Student: How does an antibody grip a surface where acidic and basic side chains sit right beside exposed hydrophobic ones? Covering a charge without offering it a partner usually costs energy.

Tutor: That is the problem posed by this site on a 4Fe-4S ferredoxin from Thermoproteota, which spans helix, strand and loop. Each effect on binding we discuss reflects a computed assessment of a modelled interface, with neither structures nor outcomes measured experimentally.

Student: Here is the target: MTCEHFHAYKRLTETNVASKLMRETRRVLIYGACVRDEYPEIYESFSQGRTPLAVCLESEHFNVVALKVASMFARVNLEEVVVLTVDGSPHCVGLHHAVEEAAKVSGKDVMIRHVVIEEGSPIEVSNQAVKTARYLSRVERLMKKNL

And here is the starting Fv: VH: QVQLQESGPGLVKPSETLSLTCTVSGGSITILLAAWGWIRQPPGKGLEWIGSIYFSGVAYYNPSLKSRVTISVDTSKNQFSLKMNSMTAADTAVYYCARRTWLLAESLGNRLVNVFDYWGQGTLVTVSS VL: QSALTQPPSVSGAPGQRVAISCTGSSANTKYGFYVHWYQQLPRTAPKLLIYGNSDRPSGVPDRFSGSQSGTSASLVITGLQPEDEADYFCQSDIDYRARAVFGTGTKVTVL

In silico complex, binder last:
């Protein structure tokens, strides 16, 4: 995976997440930069009507990204956040989880949608799937249950 | 419920430009996860996708037609339009506008699939000298 | 842009079963083959009938069913009725770029 064009995108870590634009639009797409590089048509579809904010966890420190997400939830009454990543990419589960955690910590009622791209096809996953992916023992039990 | 209606001339001379407009009612052209498309059907033949546009103005075209097609959107009028240059007799067809959207396919483990869920009634465009 | 292949016509008597195939090339199936079906009644616009190979929109009777295997998809109509006489088109996308490709179309005739 590459973040070839990441520097040309509007980046989460370099955006004033409490700006007037953010407060007015209240809909955000947080996406891995590789989504836009590899699947520009899927990116375009999901960016419509949302403020798209790029993340590249190969080149950015996760703690800075997570802090920015938390700050955004704390300071803006968001209506919706969509998280869009390439499935199996480095830190994709971490990004999905960081958004869920930011919403929990803020105590705000925000609609969060998780979408992963598996071999060119977007799949909507539940917050429970995101949570389960943090716990290898739960994943192992699910694998044995379905064998 | 969303309704689409095509409007424009039914007759175009060879080498001239076709101009069609689709008016969206019962919903906003700025609806999330939607693209607005043009599809044509020559008499007695199948359907051919011409192109689609997002309300942002970003458009995607059938590569075989891209050199002579322009799709545009006017969000203030809730409309999108097709211009097709250099029309020939082979371009005689019924032209449909349609909404394209992602639907959740539960049978595919919540895979999102991209379909044309609402269509206009179509308008016949004849290219004749 | 290569069309999906369908038989030009099929026919059946009322109450019978008909099946319509939709076959893609390697380009159509490289990143998965997810097929949607449209019904076009005479002199009307196409209507979404089946999506994601087998899912039915609300309001579509369960006598319409879809399946997919390999590079081929199938639409099956059971209990064929006179109002099912129409043209049927399959549709998928070429790869992940969401470029729509339609099938060549199948006319269903009710005898």
């Amino acid at each position: 995976m590459t973040c070839e064009h990441f520097h040309a995108y509007k980046r989460l870590t370099e955006t004033n997440v409490a700006s007037k634009l953010m407060r007015e639009t209240r809909r955000v797409l947080i996406y891995g930069a590789c989504v836009r590089d590899e699947y520009p048509e899927i990116y375009e579809s999901f960016s419509q009507g949302r403020t798209p904010l790029a993340v590249c966890l190969e080149s950015e420190h996760f703690n800075v990204v997570a802090l920015k997400v938390a700050s955004m939830f704390a300071r803006v009454n968001l209506e919706e956040v969509v998280v869009l990543t390439v499935d199996g990419s480095p830190h994709c589960v971490g990004l999905h989880h960081a958004v869920e955690e930011a919403a929990k910590v803020s105590g705000k009622d925000v609609m969060i949608r998780h979408v992963v791209i598996e071999e060119g096809s977007p799949i909507e996953v539940s917050n429970q799937a995101v949570k389960t992916a943090r716990y290898l023992s739960r994943v192992e039990r699910l694998m044995k249950k379905n064998l | 419920q969303v309704q689409l209606q095509e409007s424009g001339p039914g007759l175009v001379k060879p080498s001239e430009t076709l101009s069609l407009t689709c008016t969206v009612s019962g919903g906003s052209i700025t609806i999330l996860l939607a693209a607005w498309g043009w599809i044509r059907q020559p008499p007695g033949k199948g359907l051919e996708w011409i192109g689609s546009i997002y309300f942002s103005g970003v458009a995607y075209y059938n590569p075989s037609l891209k050199s002579r097609v322009t799709i545009s959107v006017d969000t203030s009028k809730n409309q999108f339009s097709l211009k097709m240059n250099s029309m020939t007799a082979a371009d005689t067809a019924v032209y449909y506008c349609a909404r394209r959207t992602w639907l959740l396919a539960e049978s595919l483990g919540n895979r999102l699939v991209n379909v044309f869920d609402y269509w206009g009634q179509g308008t016949l465009v004849t290219v004749s000298s | 842009q290569s069309a999906l292949t369908q038989p030009p016509s099929v026919s059946g008597a009322p109450g019978q079963r008909v099946a319509i195939s939709c076959t893609g090339s390697s380009a159509n199936t490289k990143y998965g083959f997810y097929v949607h079906w449209y019904q076009q009644l005479p002199r009307t616009a196409p209507k979404l009938l089946i999506y994601g190979n087998s899912d039915r929109p609300s309001g579509v009777p369960d006598r319409f069913s879809g399946s997919q295997s390999g590079t081929s998809a199938s639409l099956v109509i059971t209990g064929l009725q006179p109002e099912d006489e129409a043209d049927y088109f399959c549709q998928s996308d070429i790869d992940y770029r969401a470029r729509a490709v339609f099938g060549t179309g199948t006319k269903v005739t009710v005898l």

How do they meet?

Tutor: We number sequentially along each chain and label antibody residues VH or VL; the others belong to the target. In the model, CDR-H2 lies against the helix carrying E44 and S45, CDR-H3 runs alongside the strand from S121 to E124, and CDR-H1 and CDR-L3 flank them.

Student: The first trial is VH L112V, in CDR-H3. What happens?

Tutor: Predicted affinity is much lower. VH L112 rests against F46, V115 and P122, and its backbone hydrogen-bonds to that of P122. Valine is shorter and may not reach as well, but the complex cannot be modelled reliably, so that is an inference.

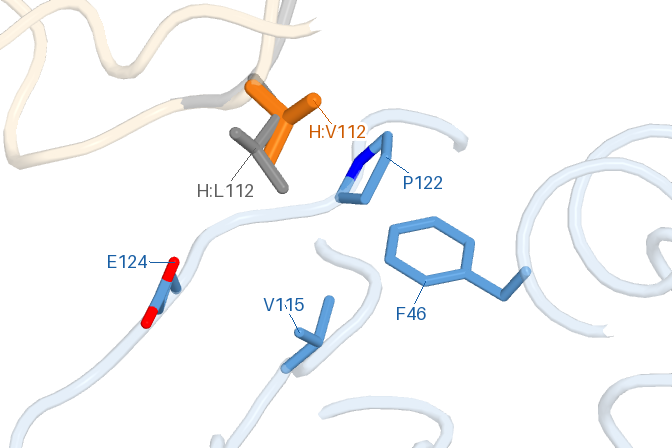
VH L112V near target F46, V115, P122 and E124, with the old side chain gray, the new one orange and target residues blue. The close-ups each come from a single predicted structure, whose polar contacts are dashed; only those that persist from model to model count as bonds in the text.

Student: What about VL G32P, in CDR-L1?

Tutor: It is expected to reduce affinity. The glycine has no consistent contact, and proline only grazes E119 and S121. Meanwhile VH R111 loses its hydrogen bond to S121, so the rigid ring may disturb a neighboring interaction while adding little itself.

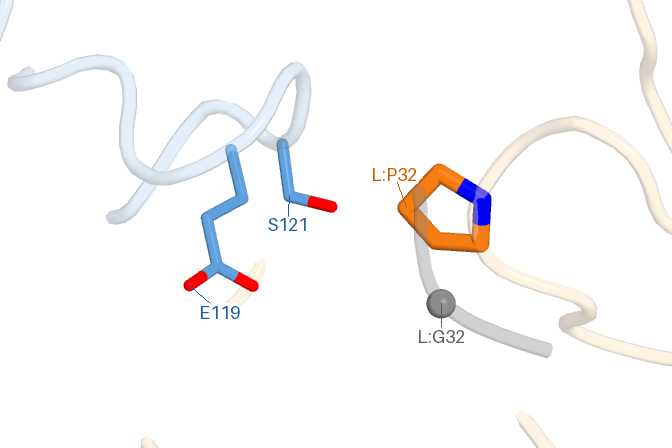
VL G32P with target E119 and S121.

Student: And VH R111Y, in CDR-H3?

Tutor: The predicted effect is strongly negative. VH R111 forms a salt bridge with E118, hydrogen-bonds to S121, and lies against S121 and I123. The tyrosine variant yields no trustworthy structure, though losing the positive partner of E118 is a plausible cause.

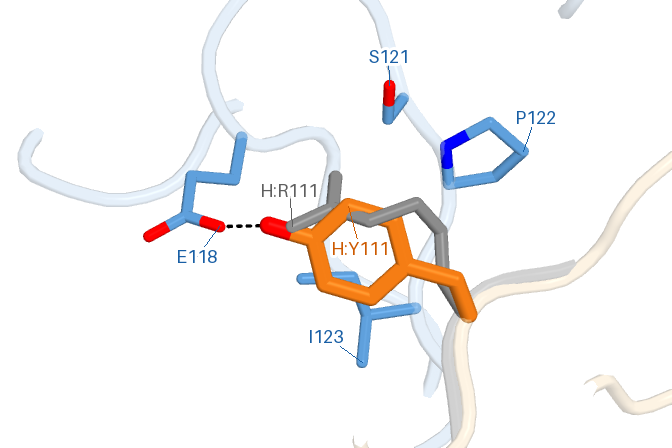
VH R111Y beside target E118, S121, P122 and I123.

Student: VH Y60F removes a hydroxyl in CDR-H2. Does that matter?

Tutor: Predicted affinity is essentially unchanged. Either ring leans on E41 and E44, which suggests the hydroxyl is dispensable. VH Y54 gains a hydrogen bond to S45 without any net benefit, and the starting design remains the running best.

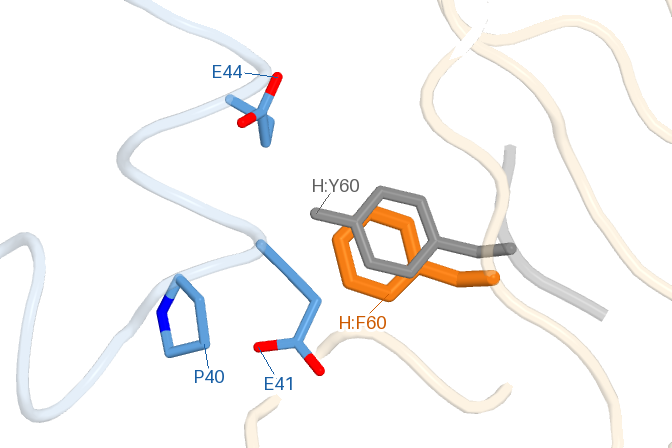
VH Y60F near target P40, E41 and E44.

Student: How does VH W102F, in CDR-H3, fare?

Tutor: It is computed to be highly unfavorable. The tryptophan contacts S45 and P122, spanning helix and strand, and hydrogen-bonds to S45. Phenylalanine is smaller and lacks the ring NH. Either difference could matter, and with no dependable model of the complex we cannot separate them.

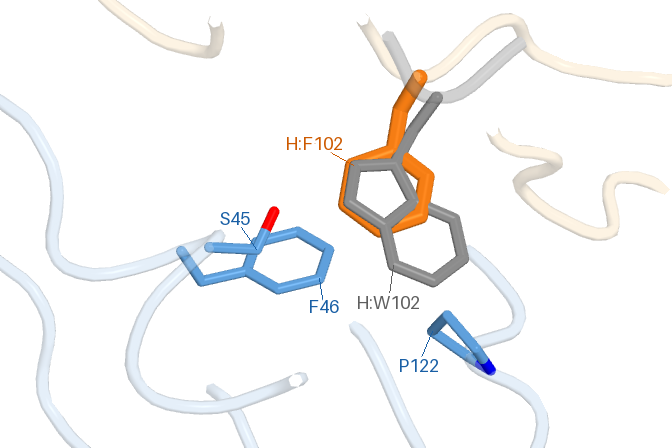
VH W102F with target S45, F46 and P122.

Student: What does VH L112W do?

Tutor: Predicted affinity decreases sharply, again without a reliable binding geometry. The space among F46, V115 and P122 accommodates leucine but probably not a bulky indole. Hydrophobicity alone seems insufficient here.

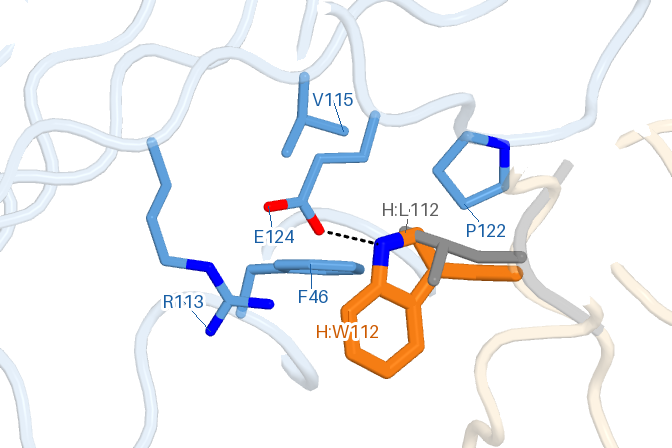
VH L112W among target F46, R113, V115, P122 and E124.

Student: Next comes VH Y54R, in CDR-H2.

Tutor: That is expected to reduce affinity greatly. Arginine keeps the tyrosine's contacts with E44, S45 and Q48 and adds a hydrogen bond to S45, but its surroundings shift. VH S56 loses its hydrogen bonds to Q48, which instead bonds to the backbones of VH A34 and VH F55, and VL A98 replaces VL R97 against E41. The flat ring may hold this region in a better arrangement than a flexible, charged chain does.

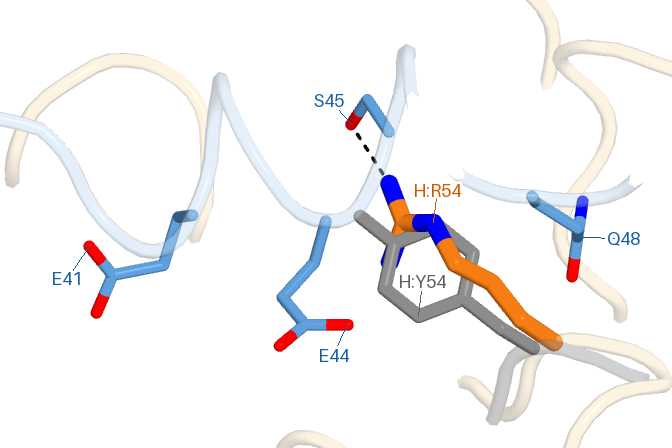
VH Y54R facing target E41, E44, S45 and Q48.

Student: And VH Y54K?

Tutor: Here too, predicted affinity is far lower, and no convincing complex emerges. With both basic replacements faring badly, I infer that nearby glutamates do not make positive charge a substitute for a ring lying against the helix.

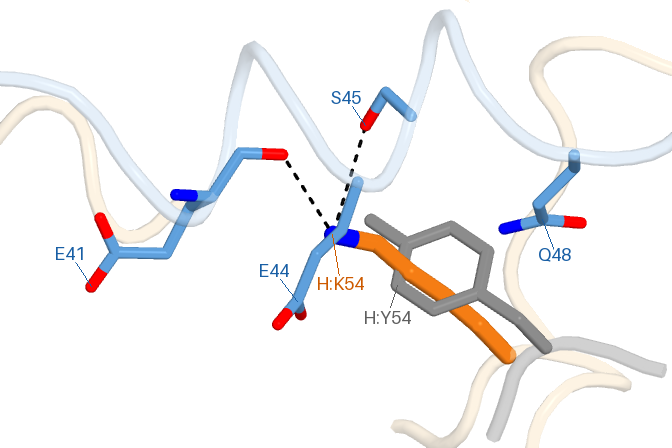
VH Y54K facing target E41, E44, S45 and Q48.

Student: What about VH L32Y, in CDR-H1?

Tutor: The predicted effect is about neutral. Leucine touches R27 and G49, whereas tyrosine touches R50, and VH S56 picks up a hydrogen bond to E44. It looks like an even exchange, and leucine stays.

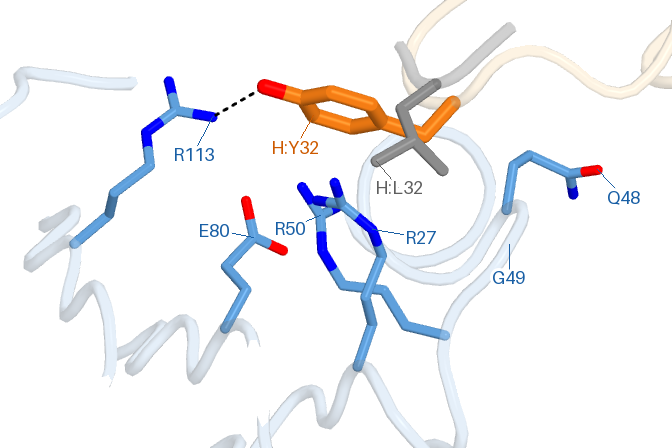
VH L32Y near target R27, Q48, G49, R50, E80 and R113.

Student: What happens with VL A98L, in CDR-L3?

Tutor: Predicted affinity increases. Alanine makes no persistent contact, but leucine reaches E41, and VH W102 now also meets I42. Glutamate has a nonpolar stem beneath its charged tip, which the longer side chain plausibly covers. This design becomes the running best.

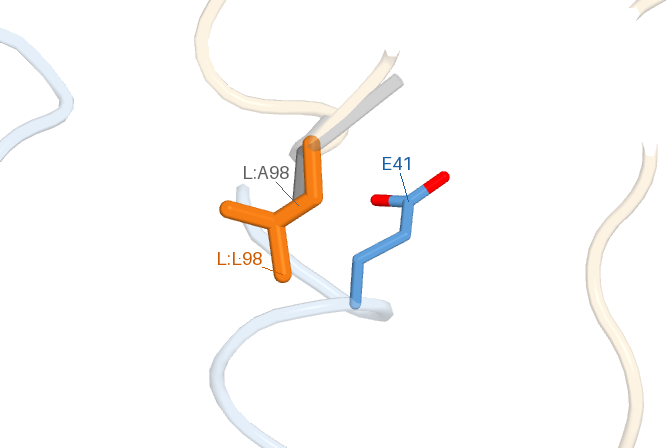
VL A98L beside target E41.

Student: On that background, how does VH L112I do?

Tutor: It is computed to be very unfavorable, so we keep leucine. Isoleucine retains the contacts with F46, V115 and P122 and the backbone hydrogen bond, so the local contacts do not explain the drop. Elsewhere, VH W102 loses I42 and VL R97 loses a salt bridge with E41. Branching close to the backbone, which valine shares, may shift how the loop sits.

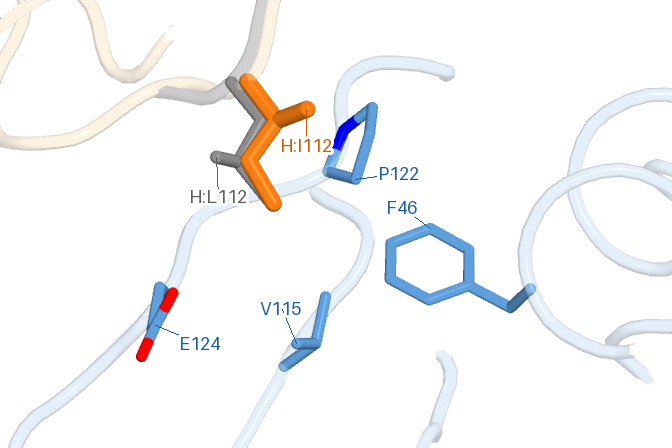
VH L112I among target F46, V115, P122 and E124.

Student: And VL Y96K, in CDR-L3?

Tutor: It is expected to enhance affinity. Tyrosine contacts Y39 and G120, while lysine keeps only G120, and VH W102 loses its touch on I42. Those changes do not account for a gain. A positive charge may suit a neighborhood containing E38 and E119, though no salt bridge appears. The running best now carries VL A98L and VL Y96K.

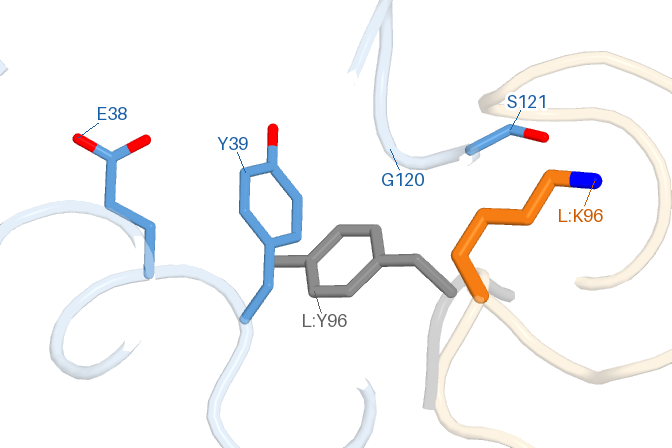
VL Y96K near target E38, Y39, G120 and S121.

Student: What does VH R111L do to it?

Tutor: The predicted effect is large and negative. Leucine still lies against S121 and I123, but the salt bridge to E118 and hydrogen bond to S121 are gone. New contacts from VH Y54 to S45, VH Y60 to E41 and VH W102 to I42 do not compensate. Taken with the tyrosine result, this points to arginine's charged, hydrogen-bonding tip as the important part.

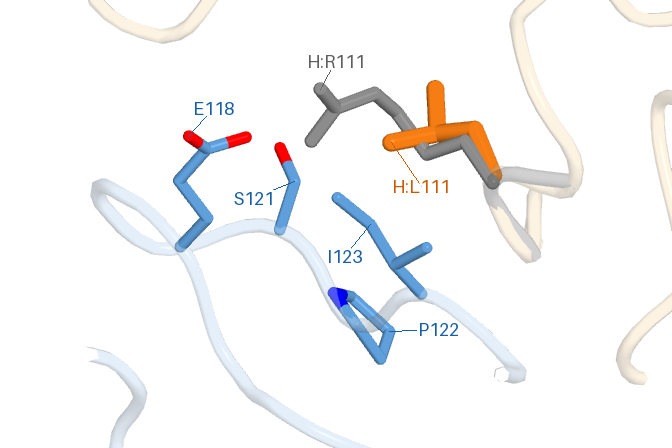
VH R111L beside target E118, S121, P122 and I123.

Student: How about VH L33F, in CDR-H1?

Tutor: Predicted affinity hardly moves. Leucine touches F46, and phenylalanine extends to R50 and R113 as well, while VL K96 gains contact with Y39. Simply reaching those arginines seems to earn little, and the mutation is not kept.

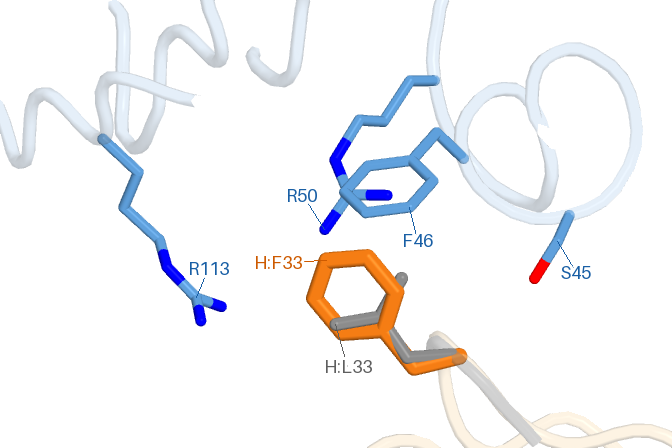
VH L33F with target S45, F46, R50 and R113.

Student: And VH L104R, in CDR-H3?

Tutor: No appreciable change in affinity is predicted. Both side chains only skim E124, and VH L112 loses contact with V115. The arginine forms no salt bridge, perhaps because it stays mostly in solvent. The running best stands.

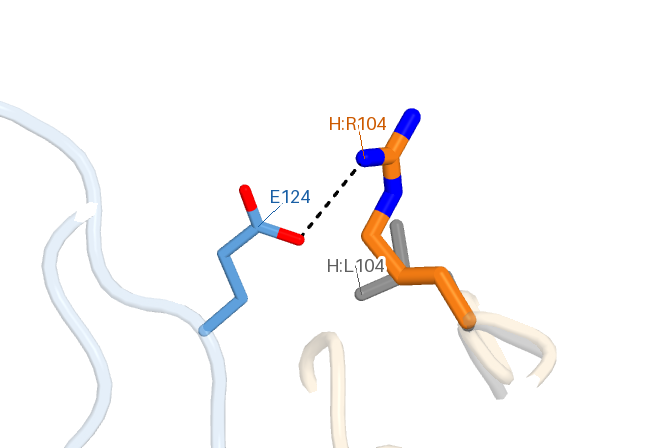
VH L104R near target E124.

Student: What happens with VH L33E?

Tutor: Predicted affinity is higher. Glutamate keeps leucine's contact with F46, lies against R50, and forms salt bridges with R50 and R113, while its backbone hydrogen-bonds to S45. VH Y60 gains contact with E41 and E44, and VH W102 with I42, although VH L112 loses V115. Since phenylalanine reaches the same arginines to no advantage, charge pairing is the likely source of the gain. This mutation is carried forward.

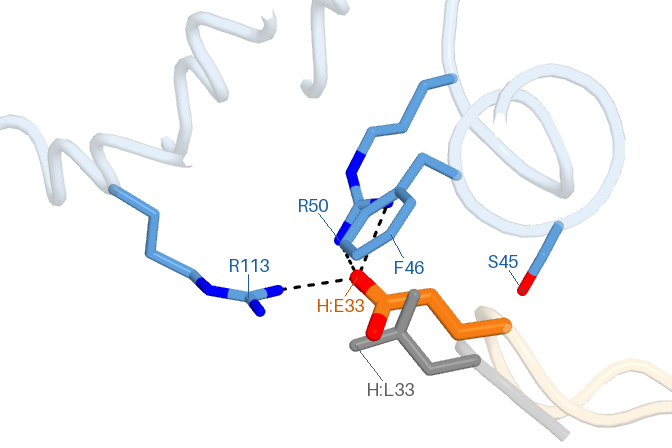
VH L33E with target S45, F46, R50 and R113.

Student: Which design is best overall?

Tutor: The one combining VH L33E, VL Y96K and VL A98L. Its predicted affinity is much higher than the starting design's, and its interface is modelled with confidence. Some lighter contacts vary between models: in this one, VL K96 lies against Y39, and VH L112 touches only P122.

Its sequence is: VH: QVQLQESGPGLVKPSETLSLTCTVSGGSITILEAAWGWIRQPPGKGLEWIGSIYFSGVAYYNPSLKSRVTISVDTSKNQFSLKMNSMTAADTAVYYCARRTWLLAESLGNRLVNVFDYWGQGTLVTVSS VL: QSALTQPPSVSGAPGQRVAISCTGSSANTKYGFYVHWYQQLPRTAPKLLIYGNSDRPSGVPDRFSGSQSGTSASLVITGLQPEDEADYFCQSDIDKRLRAVFGTGTKVTVL

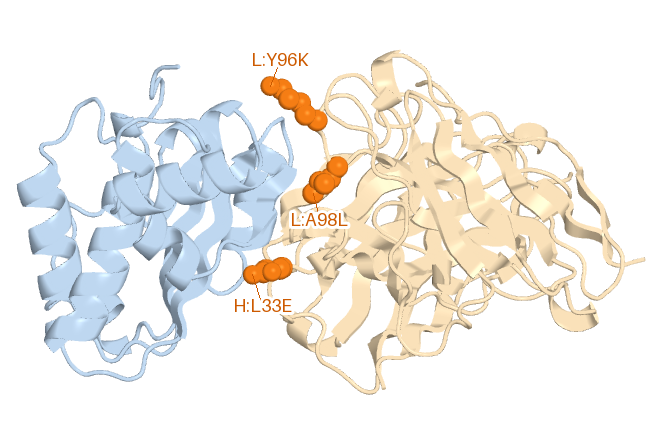
The whole final complex, with the target pale blue, the binder pale orange and side chains that differ from the start shown as orange spheres.

Student: So what does this target want from a binder?

Tutor: The predictions favor a closely fitted core: tryptophan at VH 102 spanning helix and strand, arginine at VH 111 paired with E118 and S121, and leucine at VH 112, where the backbone bonds to P122. They also favor keeping tyrosine at VH 54, against E44, S45 and Q48.

Around that core, they favor glutamate at VH 33 for R50 and R113, leucine at VL 98 to reach E41, and lysine at VL 96, though the reason for the lysine is uncertain. VH 32, VH 60 and VH 104 each tolerate the alternative tried.

They argue against reshaping VH 112, even to isoleucine, shrinking the ring at VH 102, removing the charge at VH 111, and placing a basic residue at VH 54 or proline at VL 32. Added contact alone is a poor guide: the predictions favor side chains whose shape and charge match the particular target residues they meet.